The binder covers a patch of KaiB, a circadian clock protein from Hymenobacter, where a loop rich in leucine and valine lies beside a strand with backbone groups free to form hydrogen bonds. Arginines and small polar residues line the rim. The 92-residue minibinder meets this surface with its third and fourth helices and the long loop between them.

The target sequence is MAEAATPLEEDLSFVPEYDLQLYIAGSSPTSMRALDNLRAICAQYLSGRHQLAVVDLHQHPERASEDEVLGVPMLLKKRPGLVRRLVGDLSNRDRVLKALGLL

The starting binder is SKVEEVFERLVEAGERDADDEELAAVARELLAGLSAVERVFLFDEIQELLADDGGYEYDYPEEEAESEEARLDVAVEMFLSLFRAYRRARRR

Computed backbone of the complex, before any changes:
Amino acid sequence: MAEAATPLEEDLSFVPEYDLQLYIAGSSPTSMRALDNLRAICAQYLSGRHQLAVVDLHQHPERASEDEVLGVPMLLKKRPGLVRRLVGDLSNRDRVLKALGLL
Amino acid sequence: SKVEEVFERLVEAGERDADDEELAAVARELLAGLSAVERVFLFDEIQELLADDGGYEYDYPEEEAESEEARLDVAVEMFLSLFRAYRRARRR
Repeated sequence: MAEAATPLEEDLSFVPEYDLQLYIAGSSPTSMRALDNLRAICAQYLSGRHQLAVVDLHQHPERASEDEVLGVPMLLKKRPGLVRRLVGDLSNRDRVLKALGLL
Repeated sequence: SKVEEVFERLVEAGERDADDEELAAVARELLAGLSAVERVFLFDEIQELLADDGGYEYDYPEEEAESEEARLDVAVEMFLSLFRAYRRARRR
């Protein structure tokens, strides 16, 4: 006997509050650092509140123009609020948090 | 390639110790001839010269710069910031 209700809900209920994209050009050391740094920030501050997509411009070069990417790695916060773009390896945690509206 | 030629010209201008006005004029001319993705690949090549200890960040302005000229202005400013970081990392 036994059963608790299990996987409650993969879903539900709302669109993630933070819509984030990280643009890279291949797997350079700087791009890998940016991804690691961003993942850590998302885990610490945005767990359950975000979606993150990684876009490699070697694979999708058309996205540079479409998304106004001028340099890589680039964090794009599409939501919430004003769109923000931050270029670099994202090692300055306070600047990333400010760009995300968390400071 | 076109990106490689622009890379060499920009690095040479930055190493000549050109002042910011001259470097911006060179960057504007050269970047205007590149597609968006070519500018990104150029940026990536220059950033790799900074190595791990160079660390570089650029926060795009929040302004509504919706013209091509305004976007080129941002690109030029970003590249100037990158070259200042490069000069510091190189020490000379």

All structures and binding effects here come from computation, and none has been measured. Each design is made from, and compared with, the best so far, called the parent. Mutations carry forward only when a design becomes the new parent. Target residues are marked as KaiB's; all others are the binder's.

## Two loop tyrosines

Y56 grazes KaiB's V87, G88 and D89, while Y58 pairs backbone to backbone with that valine. What does Y56W+Y58G do?

Predicted affinity is about the same. W56 rests against KaiB's V87, and G58 keeps the backbone hydrogen bond while adding one to KaiB's R95. The ring at 58 seems dispensable.

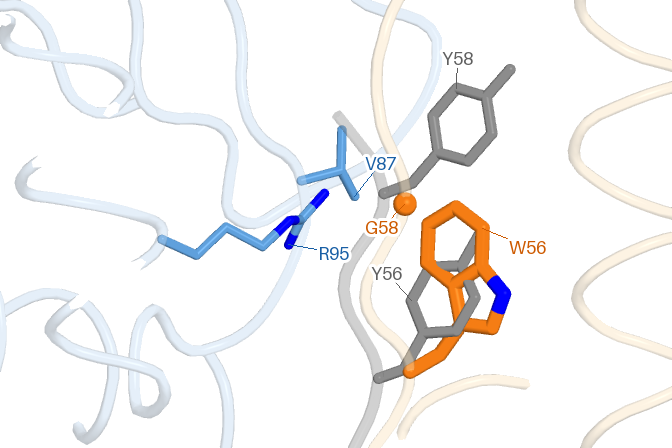
Y58G and Y56W near KaiB's V87 and R95, with old side chains gray, new ones orange and target residues blue. These views use one predicted model apiece and draw its polar contacts as dashes; the text goes by what most predictions agree on, which may be fewer bonds.

## Tryptophan in helix 3

Q47 hydrogen-bonds to the backbone of KaiB's V72, and Y56 makes only glancing contact. How does Q47W+Y56Q fare?

Predicted affinity holds steady. W47 trades the hydrogen bond for contact with KaiB's T30 and G88, perhaps an even exchange, while Q56 stays peripheral.

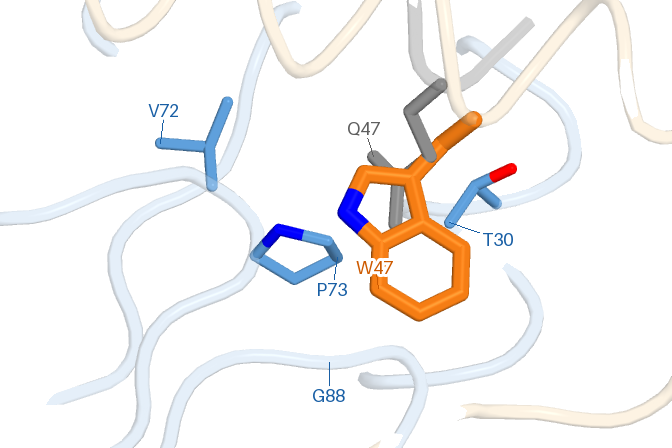
Q47W beside KaiB's T30, V72 and G88.

## A shorter acid and a branch

Loop residue E62 forms a salt bridge with KaiB's R84, and M78 in helix 4 covers KaiB's L70 and G71. What follows from E62D+M78I?

Predicted affinity is lower. D62 bridges to KaiB's R85 instead but sits near KaiB's E68, and I78 keeps only the leucine contact. Charge repulsion or thinner packing could be responsible.

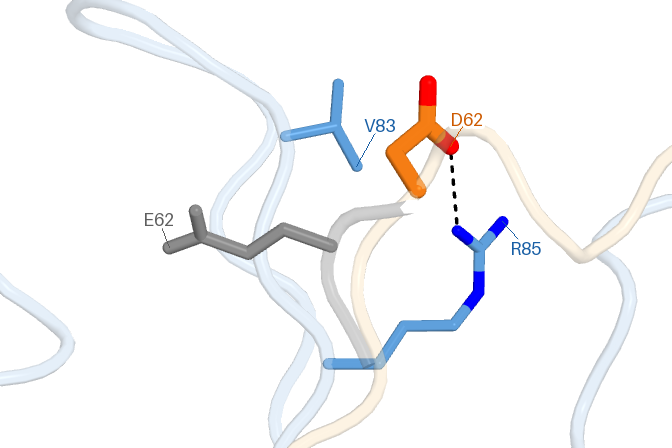
E62D near KaiB's V83 and R85, with the old binder laid onto the new pose.

## Two polar groups removed

Q47 bonds to KaiB's V72, and loop residue E57 lies against KaiB's R95. Does Q47A+E57L make a difference?

Predicted affinity is essentially unchanged. A47 only brushes KaiB's T30, while L57 stays against the arginine and adds a backbone hydrogen bond to it. Again, Q47's bond looks replaceable.

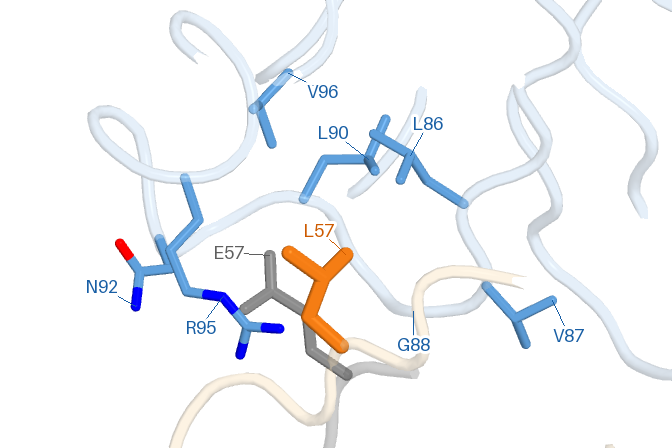
E57L among KaiB's L86, N92 and R95.

## Trimming the loop

Y60 nestles among KaiB's L70, M74, R85 and V87, hydrogen-bonding to the leucine's backbone, while E57 touches KaiB's R95. What about E57D+Y60F?

The design has lower predicted affinity. F60 keeps its backbone pairing with KaiB's R85 but, lacking a hydroxyl, loses the bond to KaiB's L70, along with the methionine and valine contacts. D57 sits near KaiB's D89, so repulsion may contribute too.

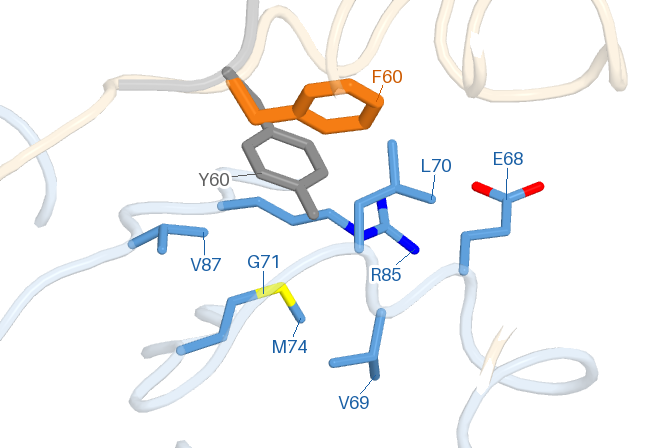
Y60F among KaiB's L70, M74, R85 and V87.

## Positions 40 and 58

V40 in helix 3 fits against KaiB's L57, V69, L70 and V72, and Y58 pairs with KaiB's V87. Where does V40I+Y58M lead?

Predicted affinity is much lower. I40 additionally reaches KaiB's A64, but M58 loses the backbone pairing, and F43 loses contact with KaiB's V87. The larger residue may displace the helix, or the loop may slip off the strand.

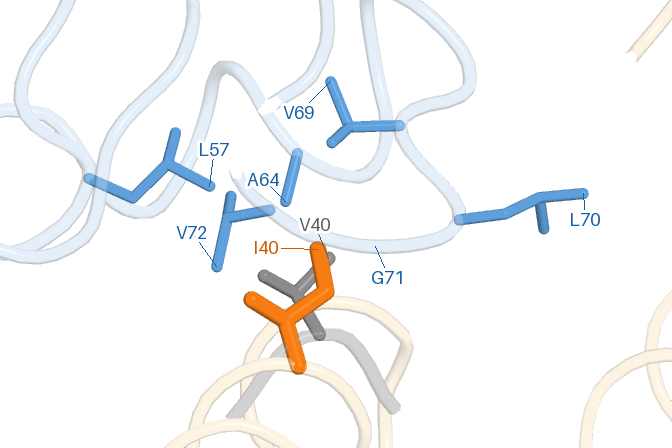
V40I against KaiB's L57, A64, V69, L70 and V72.

## Two glutamates

E48 in helix 3 hydrogen-bonds to KaiB's S28, while loop residue E66 has no lasting partner on the target. What happens with E48Q+E66T?

Predicted affinity stays level. Q48 merely skims KaiB's S28 and T30, and T66 remains unengaged, suggesting that this rim hydrogen bond contributes little.

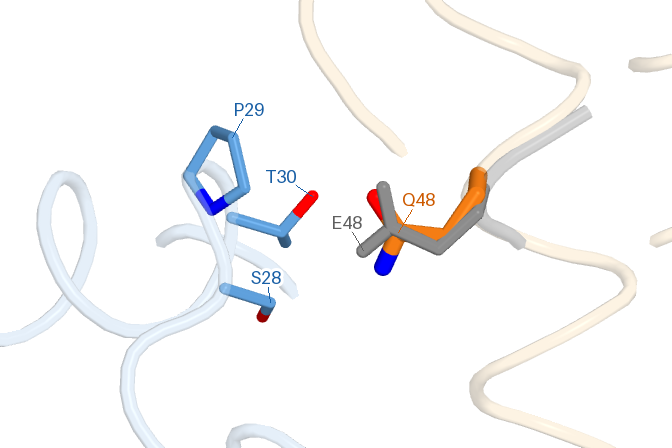
E48Q beside KaiB's S28, P29 and T30.

## One more carbon each

V37 in helix 3 touches KaiB's P61 and A64. Loop residue D59 forms a salt bridge with KaiB's R84 and touches its L86. How does V37I+D59E compare?

Predicted affinity is higher, and this becomes the parent. Both residues keep the same partners, so the contacts do not explain the gain. Isoleucine may fill space better, or glutamate may reach the arginine more comfortably.

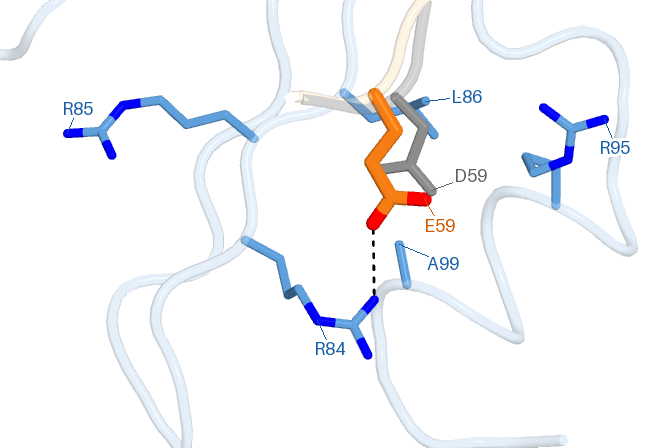
D59E near KaiB's R84 and L86.

## Reversing a charge

In this parent, E57 forms a salt bridge with KaiB's R95, and I37 meets KaiB's P61 and A64. What does I37V+E57K bring?

It brings much lower predicted affinity. V37 keeps both contacts, but K57 loses the bridge and hydrogen-bonds to KaiB's S91. A positive charge near the arginine is a plausible cause, though the smaller residue at 37 may share the blame.

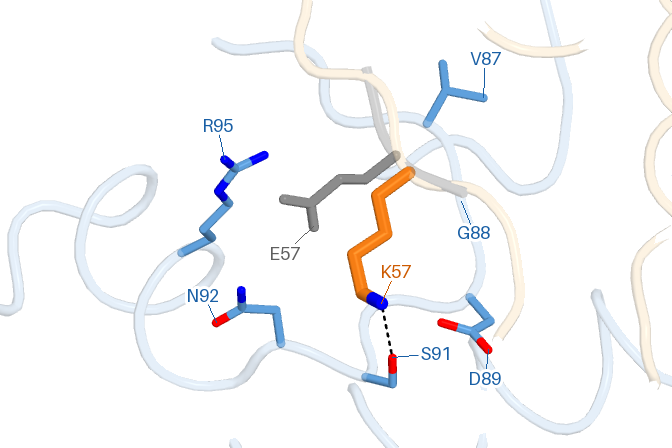
E57K near KaiB's S91 and R95.

## Polar residues on both helices

A36 sits against KaiB's A64 and S65, and M78 against KaiB's L70. What is the effect of A36N+M78S?

Predicted affinity is far lower. N36 retains its neighbors, but S78 makes no stable contact, and A75 also lets go of KaiB's L70. Uncovering that hydrophobic side chain is a likely cost, although the two mutations cannot be separated.

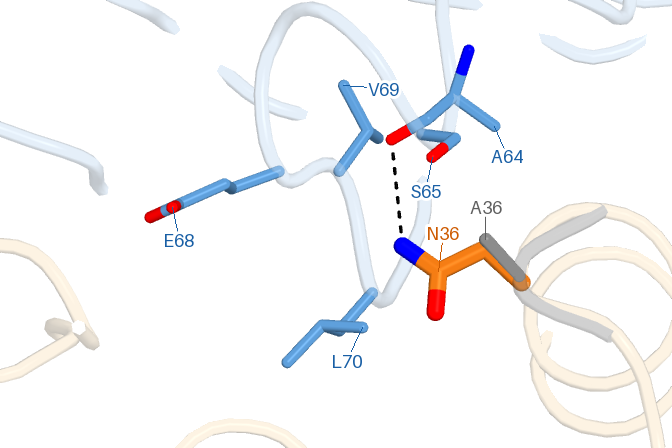
A36N beside KaiB's A64 and S65.

## Phenylalanine and leucine

Y56 still grazes KaiB's V87, G88 and D89, and M78 leans on KaiB's L70. How does Y56F+M78L turn out?

With higher predicted affinity, it becomes the new parent. F56 remains a light contact, while L78 reaches both L70 and V87 of KaiB. Linking these hydrophobic residues may explain the gain, which comes despite E62 losing its salt bridge, but F56 could also contribute.

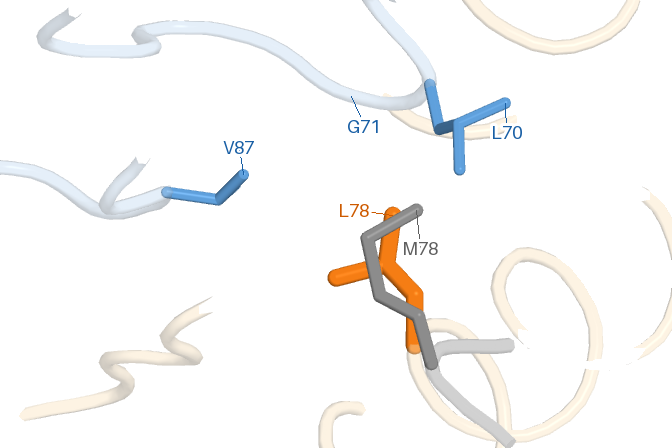
M78L with KaiB's L70, G71 and V87.

## The rings at 56 and 60

Y60 now hydrogen-bonds to the backbones of KaiB's E68 and L70, while F56 skirts the surface around KaiB's G88. What comes of F56M+Y60F?

Predicted affinity is lower. M56 is similarly peripheral, but F60 loses both bonds and its contact with KaiB's M74. Two designs containing Y60F have now fallen short, which points toward the hydroxyl.

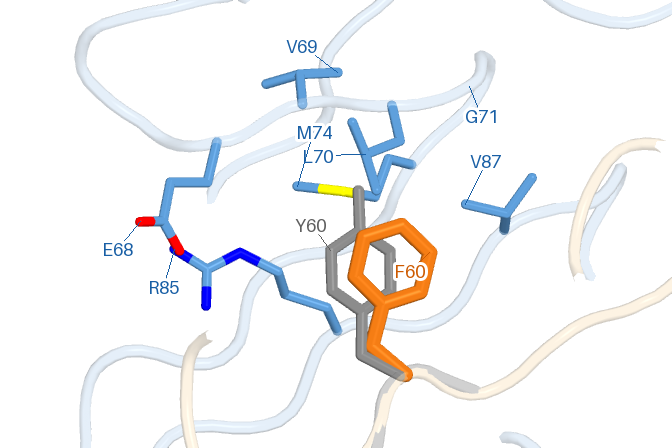
Y60F near KaiB's E68, L70 and M74.

## Positions 39 and 41

In helix 3, R39 brushes KaiB's L70, and F41 lies across KaiB's A25, L57 and H58. What does R39P+F41A do?

Predicted affinity is much lower. P39 still brushes the leucine, but A41 has no lasting contact, and A36 and I37 lose packing too. Removing the ring probably leaves a gap, and proline may distort the helix.

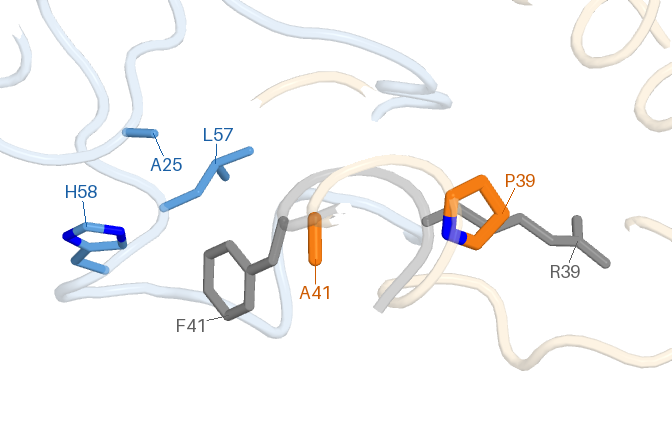
F41A and R39P with KaiB's A25, L57 and H58.

## Redistributing bulk

A36 faces KaiB's A64 and S65, while F43, further along helix 3, covers KaiB's G71 and V87. How does A36I+F43L compare?

This pair gives lower predicted affinity. I36 keeps the same partners, L43 scarcely reaches the target, and the contacts of I37 and V40 shift. Added bulk at one end and less at the other may reseat the helix.

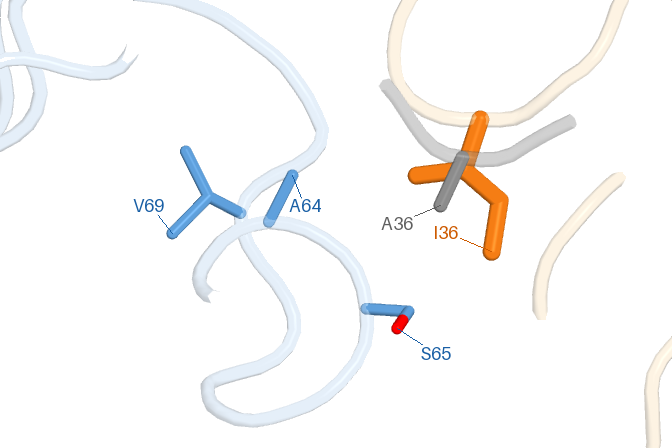
A36I near KaiB's A64, S65 and V69.

## Two acids made neutral

D44 in helix 3 rests on KaiB's V72, and E57 now lies against KaiB's L86 and N92. What follows from D44P+E57Q?

Predicted affinity is far lower, although P44 keeps its contact and Q57 hydrogen-bonds to the backbone of KaiB's L90, S91 and N92. A36, I37 and F43 all lose contacts, consistent with proline, which lacks a backbone NH, disrupting the helix.

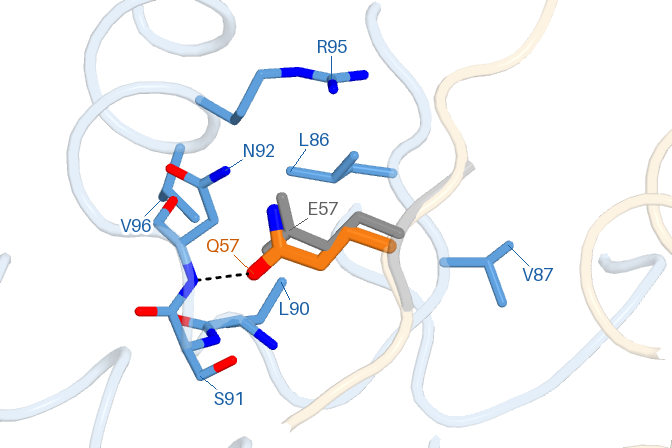
E57Q beside KaiB's L90, S91 and N92.

## Moving a negative charge

D44 touches KaiB's V72, and Y60 spans KaiB's loop and strand, from L70 to V87. What happens with D44S+Y60E?

Predicted affinity comes out lower. S44 hardly reaches its valine. E60 keeps the backbone pairing and gains a salt bridge with KaiB's R85, but loses the tyrosine's other contacts. The new charge pair apparently cannot offset the combined losses.

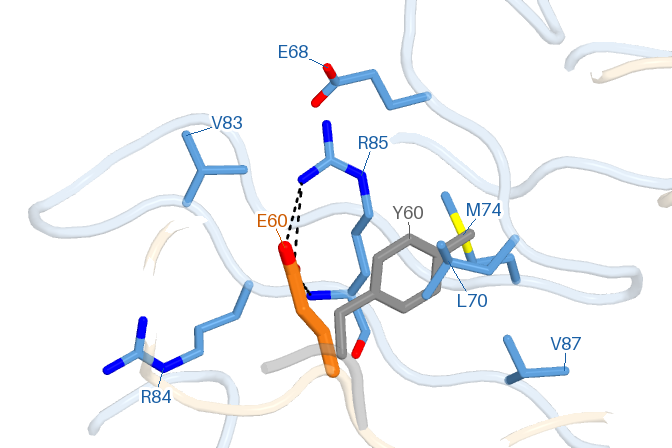
Y60E among KaiB's L70, M74, R85 and V87.

## Valine and leucine

I37 touches KaiB's P61 and A64, and E57 touches KaiB's L86 and N92. Where does I37V+E57L land?

Predicted affinity is about the same, so the parent stays. V37 keeps its partners, and L57 lies against KaiB's R95 with a backbone hydrogen bond to it. Although the parents differ, this suggests lysine was the main problem in I37V+E57K.

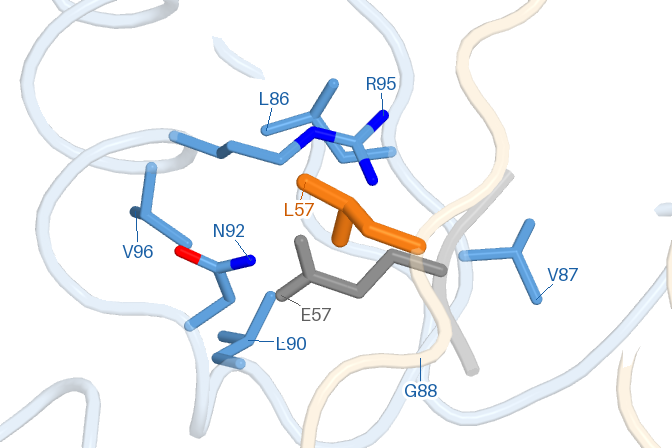
E57L near KaiB's L86, N92 and R95.

## What KaiB wants from a binder

The best design carries V37I+Y56F+D59E+M78L. Its predicted affinity is much higher than the starting binder's, and its interface is modelled with confidence.

Its sequence is SKVEEVFERLVEAGERDADDEELAAVARELLAGLSAIERVFLFDEIQELLADDGGFEYEYPEEEAESEEARLDVAVELFLSLFRAYRRARRR

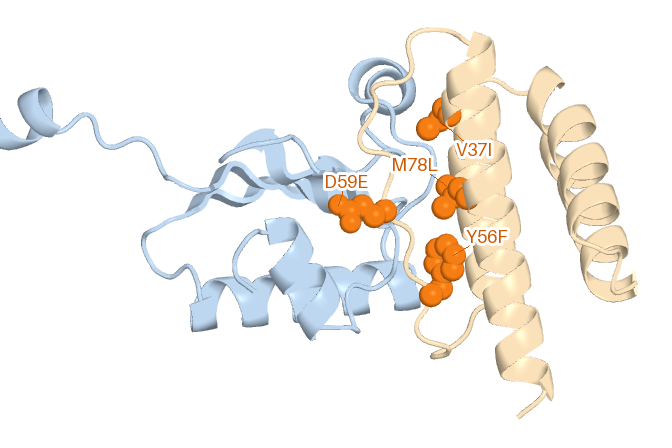
The final complex, with KaiB pale blue, the binder pale orange and side chains that differ from the start as orange spheres.

Because mutations came in pairs, preferences at single positions are inferences. The predictions favor an unbroken helix 3 with a closely fitted hydrophobic face: small A36, isoleucine or valine at 37, compact V40, and aromatic F41 and F43. On helix 4, they favor leucine at 78, reaching KaiB's L70 and V87.

In the loop, they favor backbone pairing from positions 58 and 60 to KaiB's V87 and R85, glutamate at 59 facing KaiB's R84, and tyrosine at 60 for both its ring and its hydroxyl. Positions 47, 48 and 56 appear more forgiving, and 57 accepts glutamate or leucine.

The predictions argue against proline in helix 3, extra bulk at 36 or 40, a small polar residue at 78, and a positive charge at 57 beside KaiB's R95.